# Side-chain swaps in a minibinder against EthD

The target was EthD, an actinomycete protein associated with the degradation of ethyl tert-butyl ether. Its binding site combined a helical surface with nearby strands, offering a largely hydrophobic patch flanked by acidic side chains.

Target sequence, possibly a single domain: MTNTLLALYNQPKDPAAFDRHYEETHSELGLAFPGLQSFSGTHPDLGADGSPAPYYFVAILTFDDEDALSAALASPAGEAAVADLANFAGAGVTLLHGPTTVYK

Starting binder, 74 residues: MSSEENFKEYAYLIKALKVPKEEQEELLRLFQRGNISISEARRLVRMLQKAQKDGAPFEVAIKVVAIILRKYQQ

Modelled complex:
């Protein structure tokens, strides 16, 4: 069953620097994950009242199954991605993972 | 049997991280339940040490290790 890794990034002090580092460096590390099925990210829009979203950026990575997700994180690419968090994710990140049901 | 023989080696490797006792105990539980080889344990500790040295959020690095080890919880 497809397994999804979500990285939920808190609001950074410098959003431009966050975006630049993610685009130039961190996304490349994610693209190197073995068994990666898909990789996307979204900057959630502001709430209807103009309040900020609870997270600044959400990365969405899918893998064919639980073993593929585990192997990717255990790989050299996974090690490099974790280490790189120090360079841009100082405001914090929450990792979620689990099986994914496809409705469409 | 190998999980009992490995306990002291896991504890030794984990102690090198110099993290709070509560985190050491969590890692020890994850390694024991995973019944992972000493070479795998050493590799995961080196991953955590690198994250620590580079200033990565250590709580996130532990979560990554937990995800890696979940397949051994059967």
């Amino acid at each position: 069953m497809t397994n999804t890794l979500l990285a939920l990034y808190n609001q950074p002090k410098d959003p431009a620097a966050f975006d630049r580092h993610y685009e130039e460096t961190h996304s490349e590390l994610g693209l190197a994950f073995p068994g990666l099925q898909s990789f996307s990210g979204t900057h959630p829009d502001l709430g209807a009242d103009g309040s900020p979203a609870p997270y600044y950026f959400v990365a969405i990575l899918t893998f064919d199954d639980e073993d593929a997700l585990s192997a990717a994180l255990a790989s050299p690419a996974g090690e490099a991605a974790v280490a790189d968090l120090a360079n841009f994710a100082g405001a914090g990140v929450t990792l979620l993972h689990g099986p994914t049901t496809v409705y469409k | 049997m190998s999980s009992e023989e490995n306990f002291k080696e896991y504890a030794y490797l984990i102690k090198a991280l110099k993290v709070p006792k509560e985190e050491q105990e969590e890692l020890l539980r994850l390694f024991q339940r995973g019944n992972i080889s000493i070479s795998e344990a050493r590799r995961l500790v080196r991953m955590l040490q690198k994250a620590q040295k580079d200033g990565a959020p250590f709580e996130v690095a532990i979560k990554v290790v937990a995800i890696i080890l979940r397949k051994y919880q059967q």

Every structure and outcome here was computed, and none was checked by experiment.

In the starting model, the binder's helix 4 laid V60, V64, I67 and I68 across a patch that included target L73, A74, V82, L85, V93 and L95, with binder R70 reaching target E66. Helix 3 met target A74 and E79. Each candidate was built on, and compared with, the best design so far, called the template.

## A51G/V64A

Where A51G/V64A was made, predicted affinity was preserved, and the template stayed. A51, on helix 3, had only grazed target V82, and glycine kept no steady contact. On helix 4, alanine reduced V64's packing against target L73 and V82 to a light touch. Binder R43 also lost its hydrogen bond, but loop residue A56 settled onto target V82, perhaps compensating.

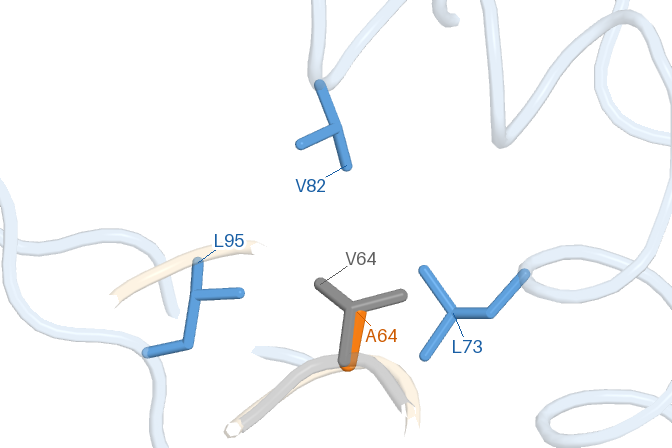
V64A beside target L73, V82 and L95, with the old side chain gray, the new one orange and target residues blue. Throughout, dashed lines are the polar contacts of just the one model drawn; only those that persist from model to model count as bonds in the text.

## A61D/K71A

Carrying A61D/K71A, the binder was predicted to interact far more weakly than the template, and could not be placed with confidence. Both helix 4 residues had made marginal contacts, A61 with target V82 and K71 with target D67. A carboxylate beside a hydrophobic valine seemed the likelier problem, although the swaps were not separated.

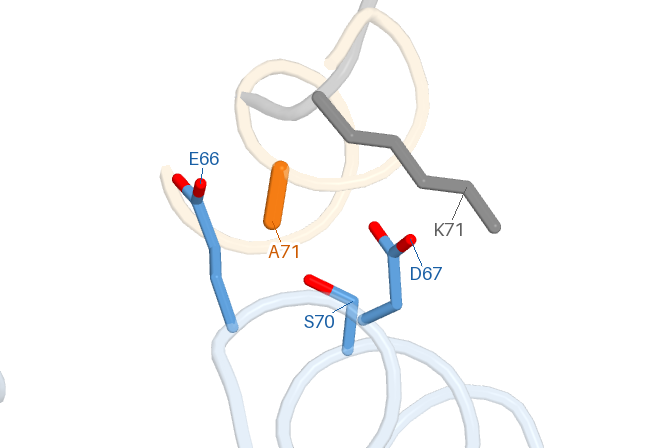
K71A, laid onto the template's pose, near target E66, D67 and S70.

## A56M/I67V

A56M/I67V was judged probably a far worse binder, with no reliable pose. Loop residue A56 had brushed target V82, A83 and A86, while I67 packed against target L73 and H97 from helix 4. Methionine may have crowded the loop, or valine, one carbon shorter than isoleucine, may have left a gap.

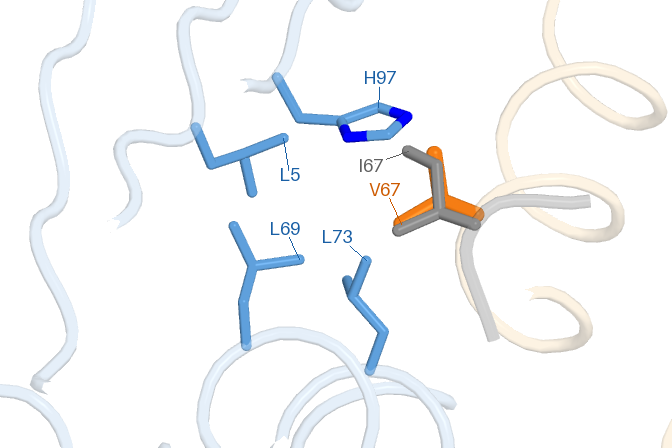
I67V among target L5, L69, L73 and H97.

## R43I/I67S

With R43I/I67S, predicted affinity fell steeply and the binding mode became uncertain. Isoleucine could not reproduce the hydrogen bond from R43, on helix 3, to the backbone of target A74. Serine at 67 also put a small polar group where a hydrophobic one had covered target L73. Either could have contributed.

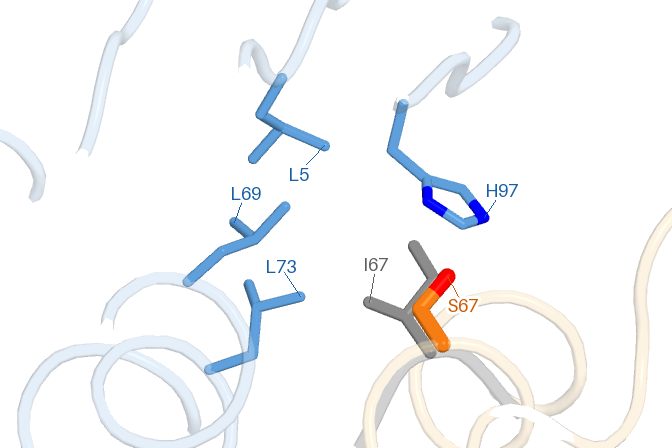
I67S, laid onto the template's pose, among target L5, L69, L73 and H97.

## I67S/R70L

The I67S/R70L candidate formed a far weaker modelled interaction than the template, again without a trustworthy pose. Besides shrinking I67, it removed a helix 4 arginine that had hydrogen-bonded to target N3 and H97 and formed a salt bridge with target E66. Leucine could do neither job. Still, the recurrence of I67 in such losses suggested that its packing mattered.

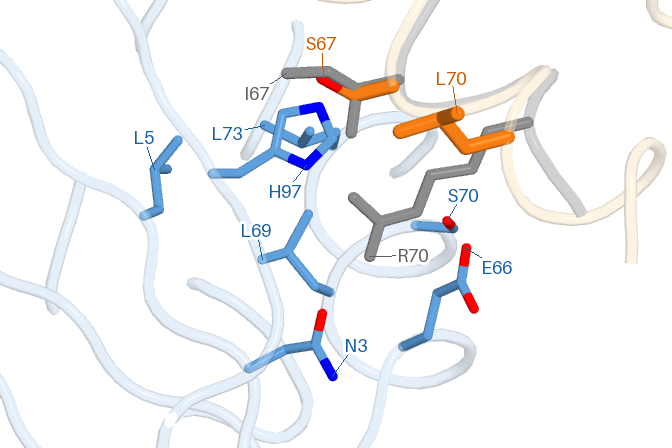
I67S/R70L near target N3, E66, L69, L73 and H97.

## P57N/A61D

P57N/A61D came out as probably a far worse binder, and no convincing complex emerged. P57 had rested on target L85 from the loop before helix 4, and asparagine was both more polar and more flexible. Aspartate at 61 had now accompanied steep losses with different partners, consistent with a cost for charge near target V82.

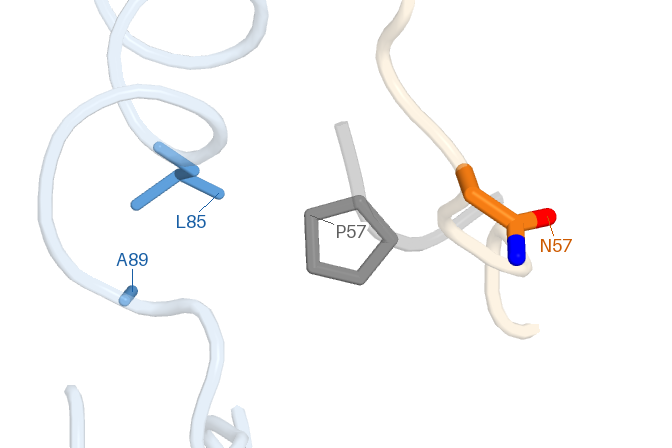
P57N, laid onto the template's pose, near target L85 and A89.

## A61L/I68L

Where A61L/I68L was introduced, predicted affinity dropped and the pose was left unresolved. Both swaps kept helix 4 hydrophobic, which pointed toward shape. Leucine may have been too large for A61's place beside target V82, or branched differently enough to spoil I68's fit against target L73 and A74.

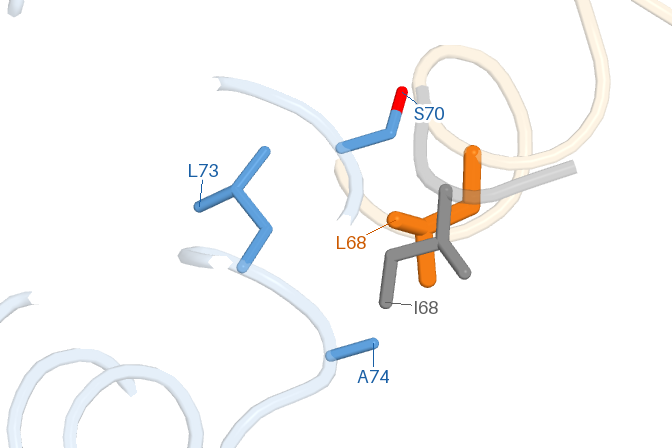
I68L beside target S70, L73 and A74.

## P57S/V64A

Carrying P57S/V64A, the binder made a weaker predicted interaction than the template. Serine traded the proline's contact with target L85 for packing on target A86 and a hydrogen bond to its backbone. A64 only skimmed target L73, V82 and L95. Since V64A had been tolerated earlier, the loss of proline, or the combination, was the more plausible cause.

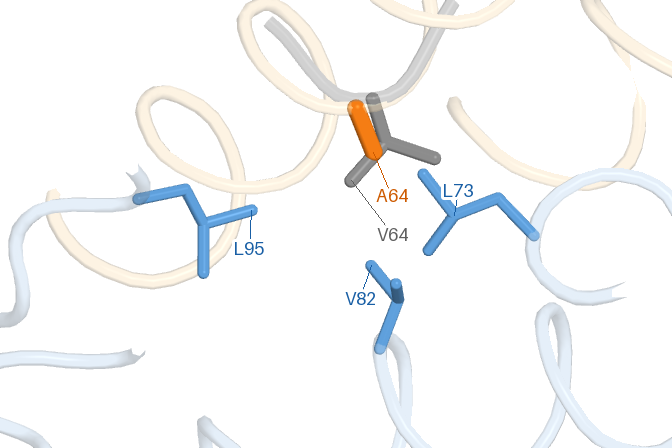
V64A beside target L73, V82 and L95.

## R43F/K50R

The forecast for R43F/K50R was a far worse binder, with no dependable placement. On helix 3, phenylalanine replaced the hydrogen-bond donor to target A74 with a rigid ring, while arginine retained the charge of K50, which had lain against target E79. The ring was the more drastic change, but neither swap was tested alone.

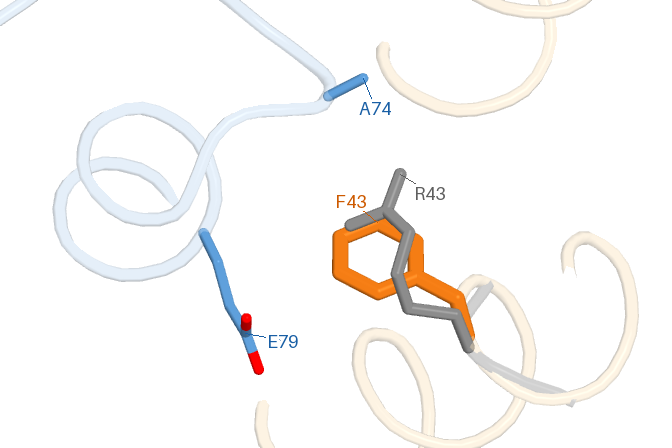
R43F, laid onto the template's pose, near target A74 and E79.

## G55W/I68V

With G55W/I68V, computed affinity fell sharply and confidence in the pose was lost. G55 had sat in the loop, just within reach of target A86, where tryptophan may have been too bulky or strained the turn. Valine at 68 also offered less surface to target L73 and A74.

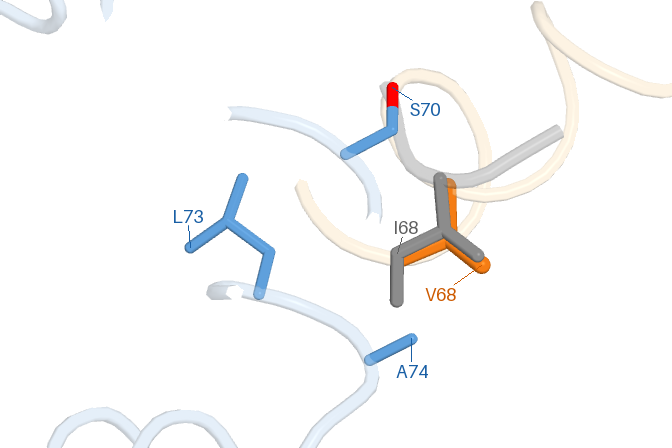
I68V beside target S70, L73 and A74.

## M47L/K71P

Carrying M47L/K71P, the binder formed a stronger predicted interaction and became the new template. On helix 3, M47's packing against target E79 gave way to glancing leucine contacts with target L73 and E79. Near the end of helix 4, K71 had hardly reached target D67, whereas proline packed against target E66 and S70. The backbone hydrogen bond to target S70 moved from binder I67 to I68. Proline may have seated the helix end more snugly, though the credit belonged to the pair.

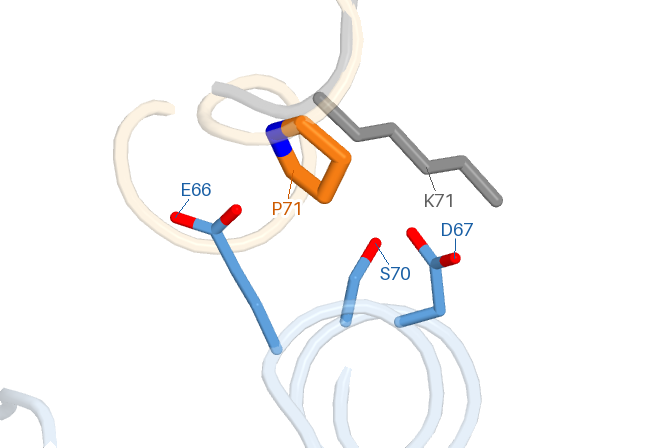
K71P near target E66, D67 and S70.

## L48V/R70S

L48V/R70S was probably a better binder by prediction, and both swaps were carried forward. Position 48, on helix 3, had no steady target contact before or after. Serine at 70 replaced the arginine's salt bridge to target E66 with a hydrogen bond, so that ion pair was dispensable here. Binder V60 lost packing on target V93 and L95, as did V64 on target L73. The contacts did not explain the gain.

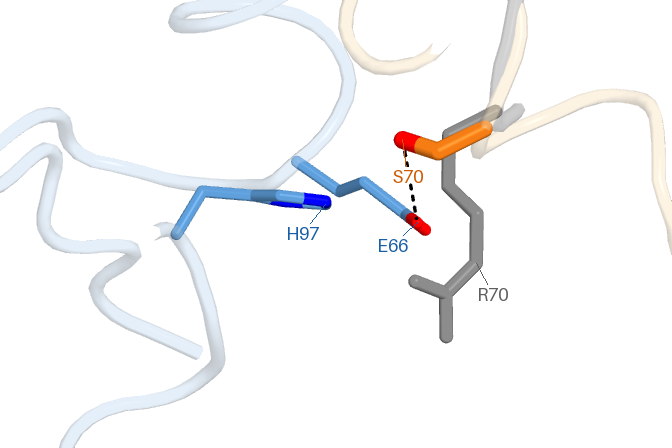
R70S near target E66 and H97.

## A56M/P71K

Where A56M/P71K was made, predicted affinity declined, and the template was kept. Methionine turned A56's faint contacts into packing against target V82 and L85, and the restored lysine still lay against target E66 and S70. Binder R43 gained a salt bridge to target E79. However, binder K50 and D54 lost their packing on target E79 and A83, and binder S70 lost its hydrogen bond. A bulkier loop may have displaced helix 3, or the proline's rigidity may have been missed.

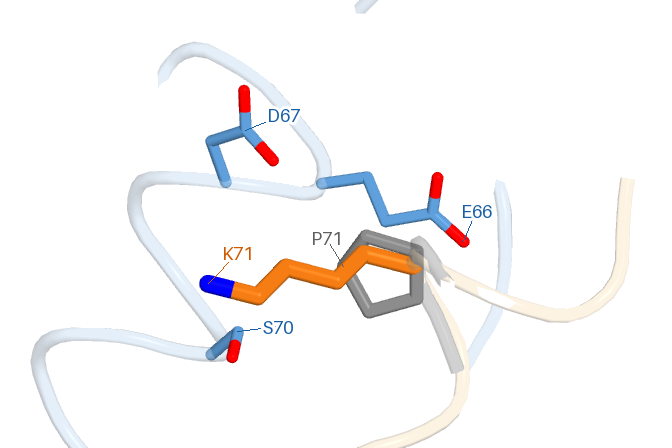
P71K near target E66, D67 and S70.

## D54K/V60I

The modelled interaction of D54K/V60I matched that of the template, which remained in place. At the end of helix 3, lysine packed against target A83 just as aspartate had. On helix 4, isoleucine firmed up the contact with target V93, where valine had only brushed target L85, V93 and L95. Together, the charge reversal and extra carbon brought no clear benefit.

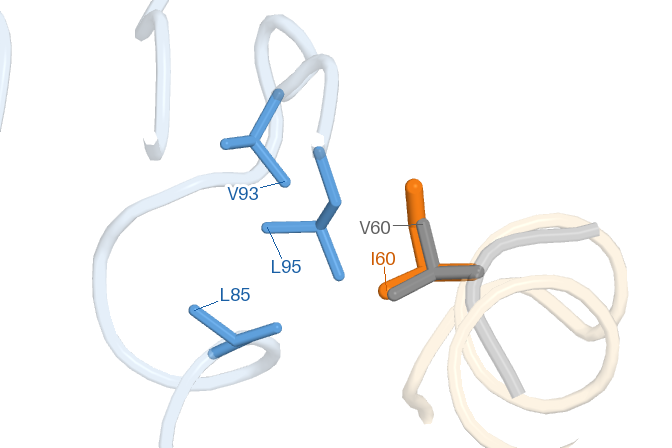
V60I near target L85, V93 and L95.

## R43A/D54K

R43A/D54K emerged as probably a better binder and took over as the template. Alanine gave up R43's hydrogen bond to target A74 and only grazed target E79, while K54 kept the contact with target A83. Binder L47 now packed against target E79, and V60 against target V93 and L95, although binder S70 lost its hydrogen bond.

D54K had been part of a neutral pair, which hinted that R43A mattered, without isolating it. A small residue at 43 may have let the helices settle in a way that arginine, isoleucine and phenylalanine did not.

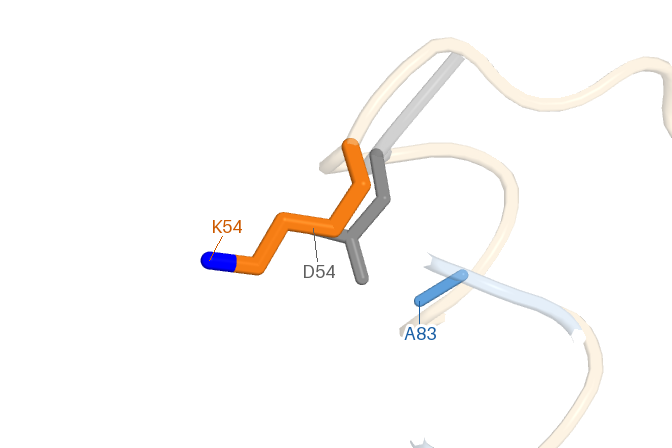
D54K beside target A83.

## K50S/K63Q

With K50S/K63Q, predicted affinity slipped despite new hydrogen bonds, and the template stood. K50 had only skimmed target E79 and A83, whereas serine packed against and hydrogen-bonded to that glutamate. On helix 4, glutamine kept K63's packing on target L95 and added a bond to its backbone. Binder L47, however, lost its packing on target E79. That loss, or the removal of positive charge facing an acidic target, may have outweighed the additions.

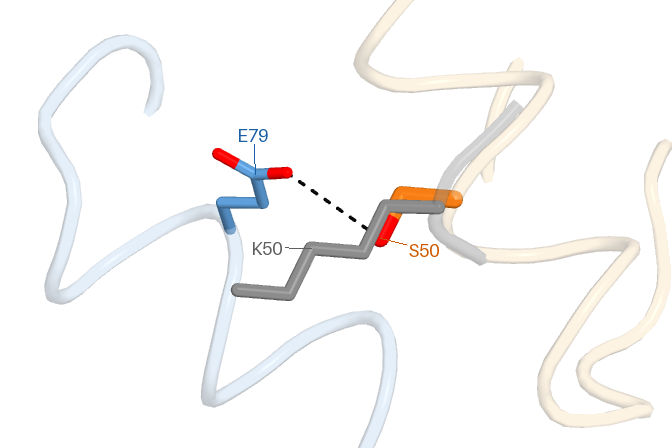
K50S beside target E79.

## F7R/I68A

Carrying F7R/I68A, the binder had a far weaker predicted interaction than the template. Position 7, on helix 1, made no steady target contact with either side chain, though arginine could have disturbed the fold. A68 kept the backbone hydrogen bond to target S70 but lost the packing against target L73 and A74, and binder I67 came away from target L69. A new salt bridge from binder K50 to target E79 did not offset this.

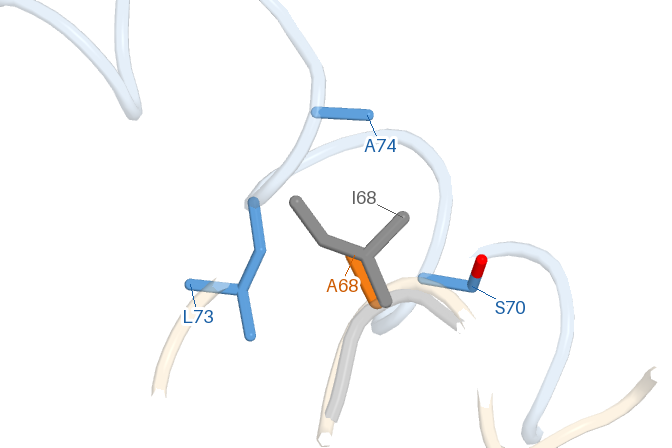
I68A beside target S70, L73 and A74.

## A56L/I68A

A56L/I68A was also rated as probably a far worse binder. Leucine packed against target L85 and A86 where A56 had made only light contacts, and binder L44 and K50 gained contacts with target A74 and E79. Yet A68 again left target L73 and A74, while binder K54 lost target A83 and V60 lost target L95. Steep losses with unrelated partners made I68A the likely common cause.

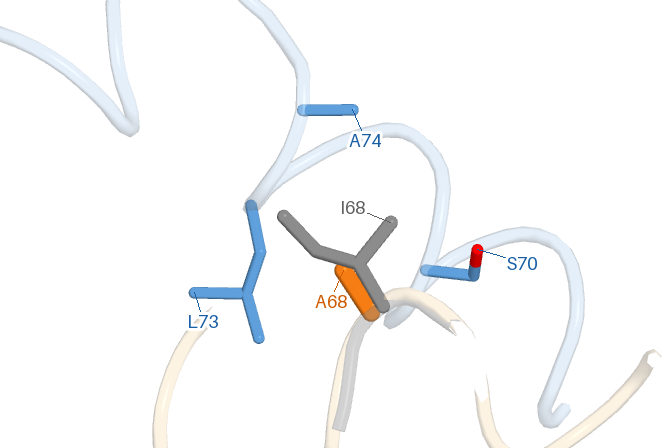
I68A beside target S70, L73 and A74.

## E40K/V64A

Where E40K/V64A was made, predicted affinity held level, leaving the template unchanged. Position 40, on helix 3, had no lasting target contact with either charge. A64 again loosened the packing against target L73 and V82, while binder K50 gained a salt bridge to target E79 and binder S70 a hydrogen bond to target E66. Position 64 thus seemed more forgiving than 68.

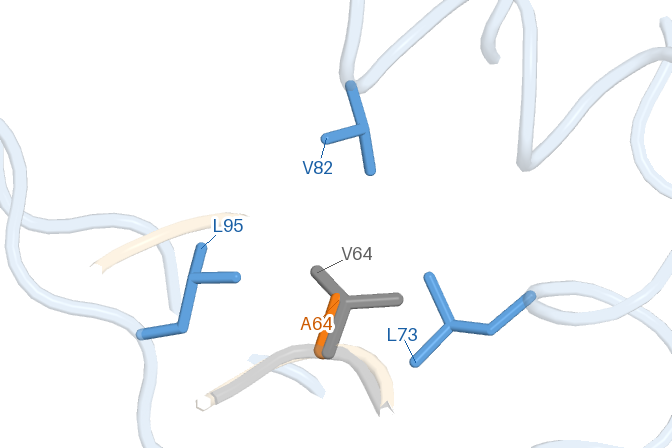
V64A beside target L73, V82 and L95.

## The final design

The best design was the R43A/D54K candidate, carrying R43A/M47L/L48V/D54K/R70S/K71P in all. It was predicted to bind far better than the starting design, with a confidently modelled interface.

Final sequence: MSSEENFKEYAYLIKALKVPKEEQEELLRLFQRGNISISEARALVRLVQKAQKKGAPFEVAIKVVAIILSPYQQ

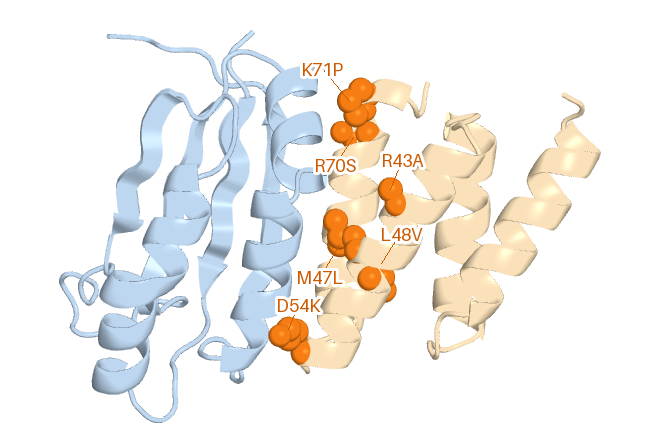
The whole final complex, with the target pale blue, the binder pale orange and side chains that differ from the start as orange spheres.

## What this target wants from a binder

The predictions favored a hydrophobic face on helix 4, centered on isoleucines at binder positions 67 and 68. I67 covered target L69, L73 and H97, while I68 covered target L73 and A74 and made a backbone hydrogen bond to target S70. Every candidate that changed either fared worse, even conservatively, though always alongside another swap. Binder V64, against target L73 and V82, could sometimes shrink to alanine. Valine or isoleucine suited position 60 near target V93 and L95, with K63 also resting on that leucine.

At the edges, the favored design had binder P71 against target E66 and S70, with small residues at binder positions 43 and 70. On helix 3, R46 formed a salt bridge with target E79, L47 packed against that same glutamate, and K54 lay on target A83.

The models argued, less firmly, against bulk at binder positions 55 and 56, replacing P57, aspartate or leucine at 61, and large hydrophobic residues at 43. Added hydrogen bonds and salt bridges did not rescue candidates that lost the central packing.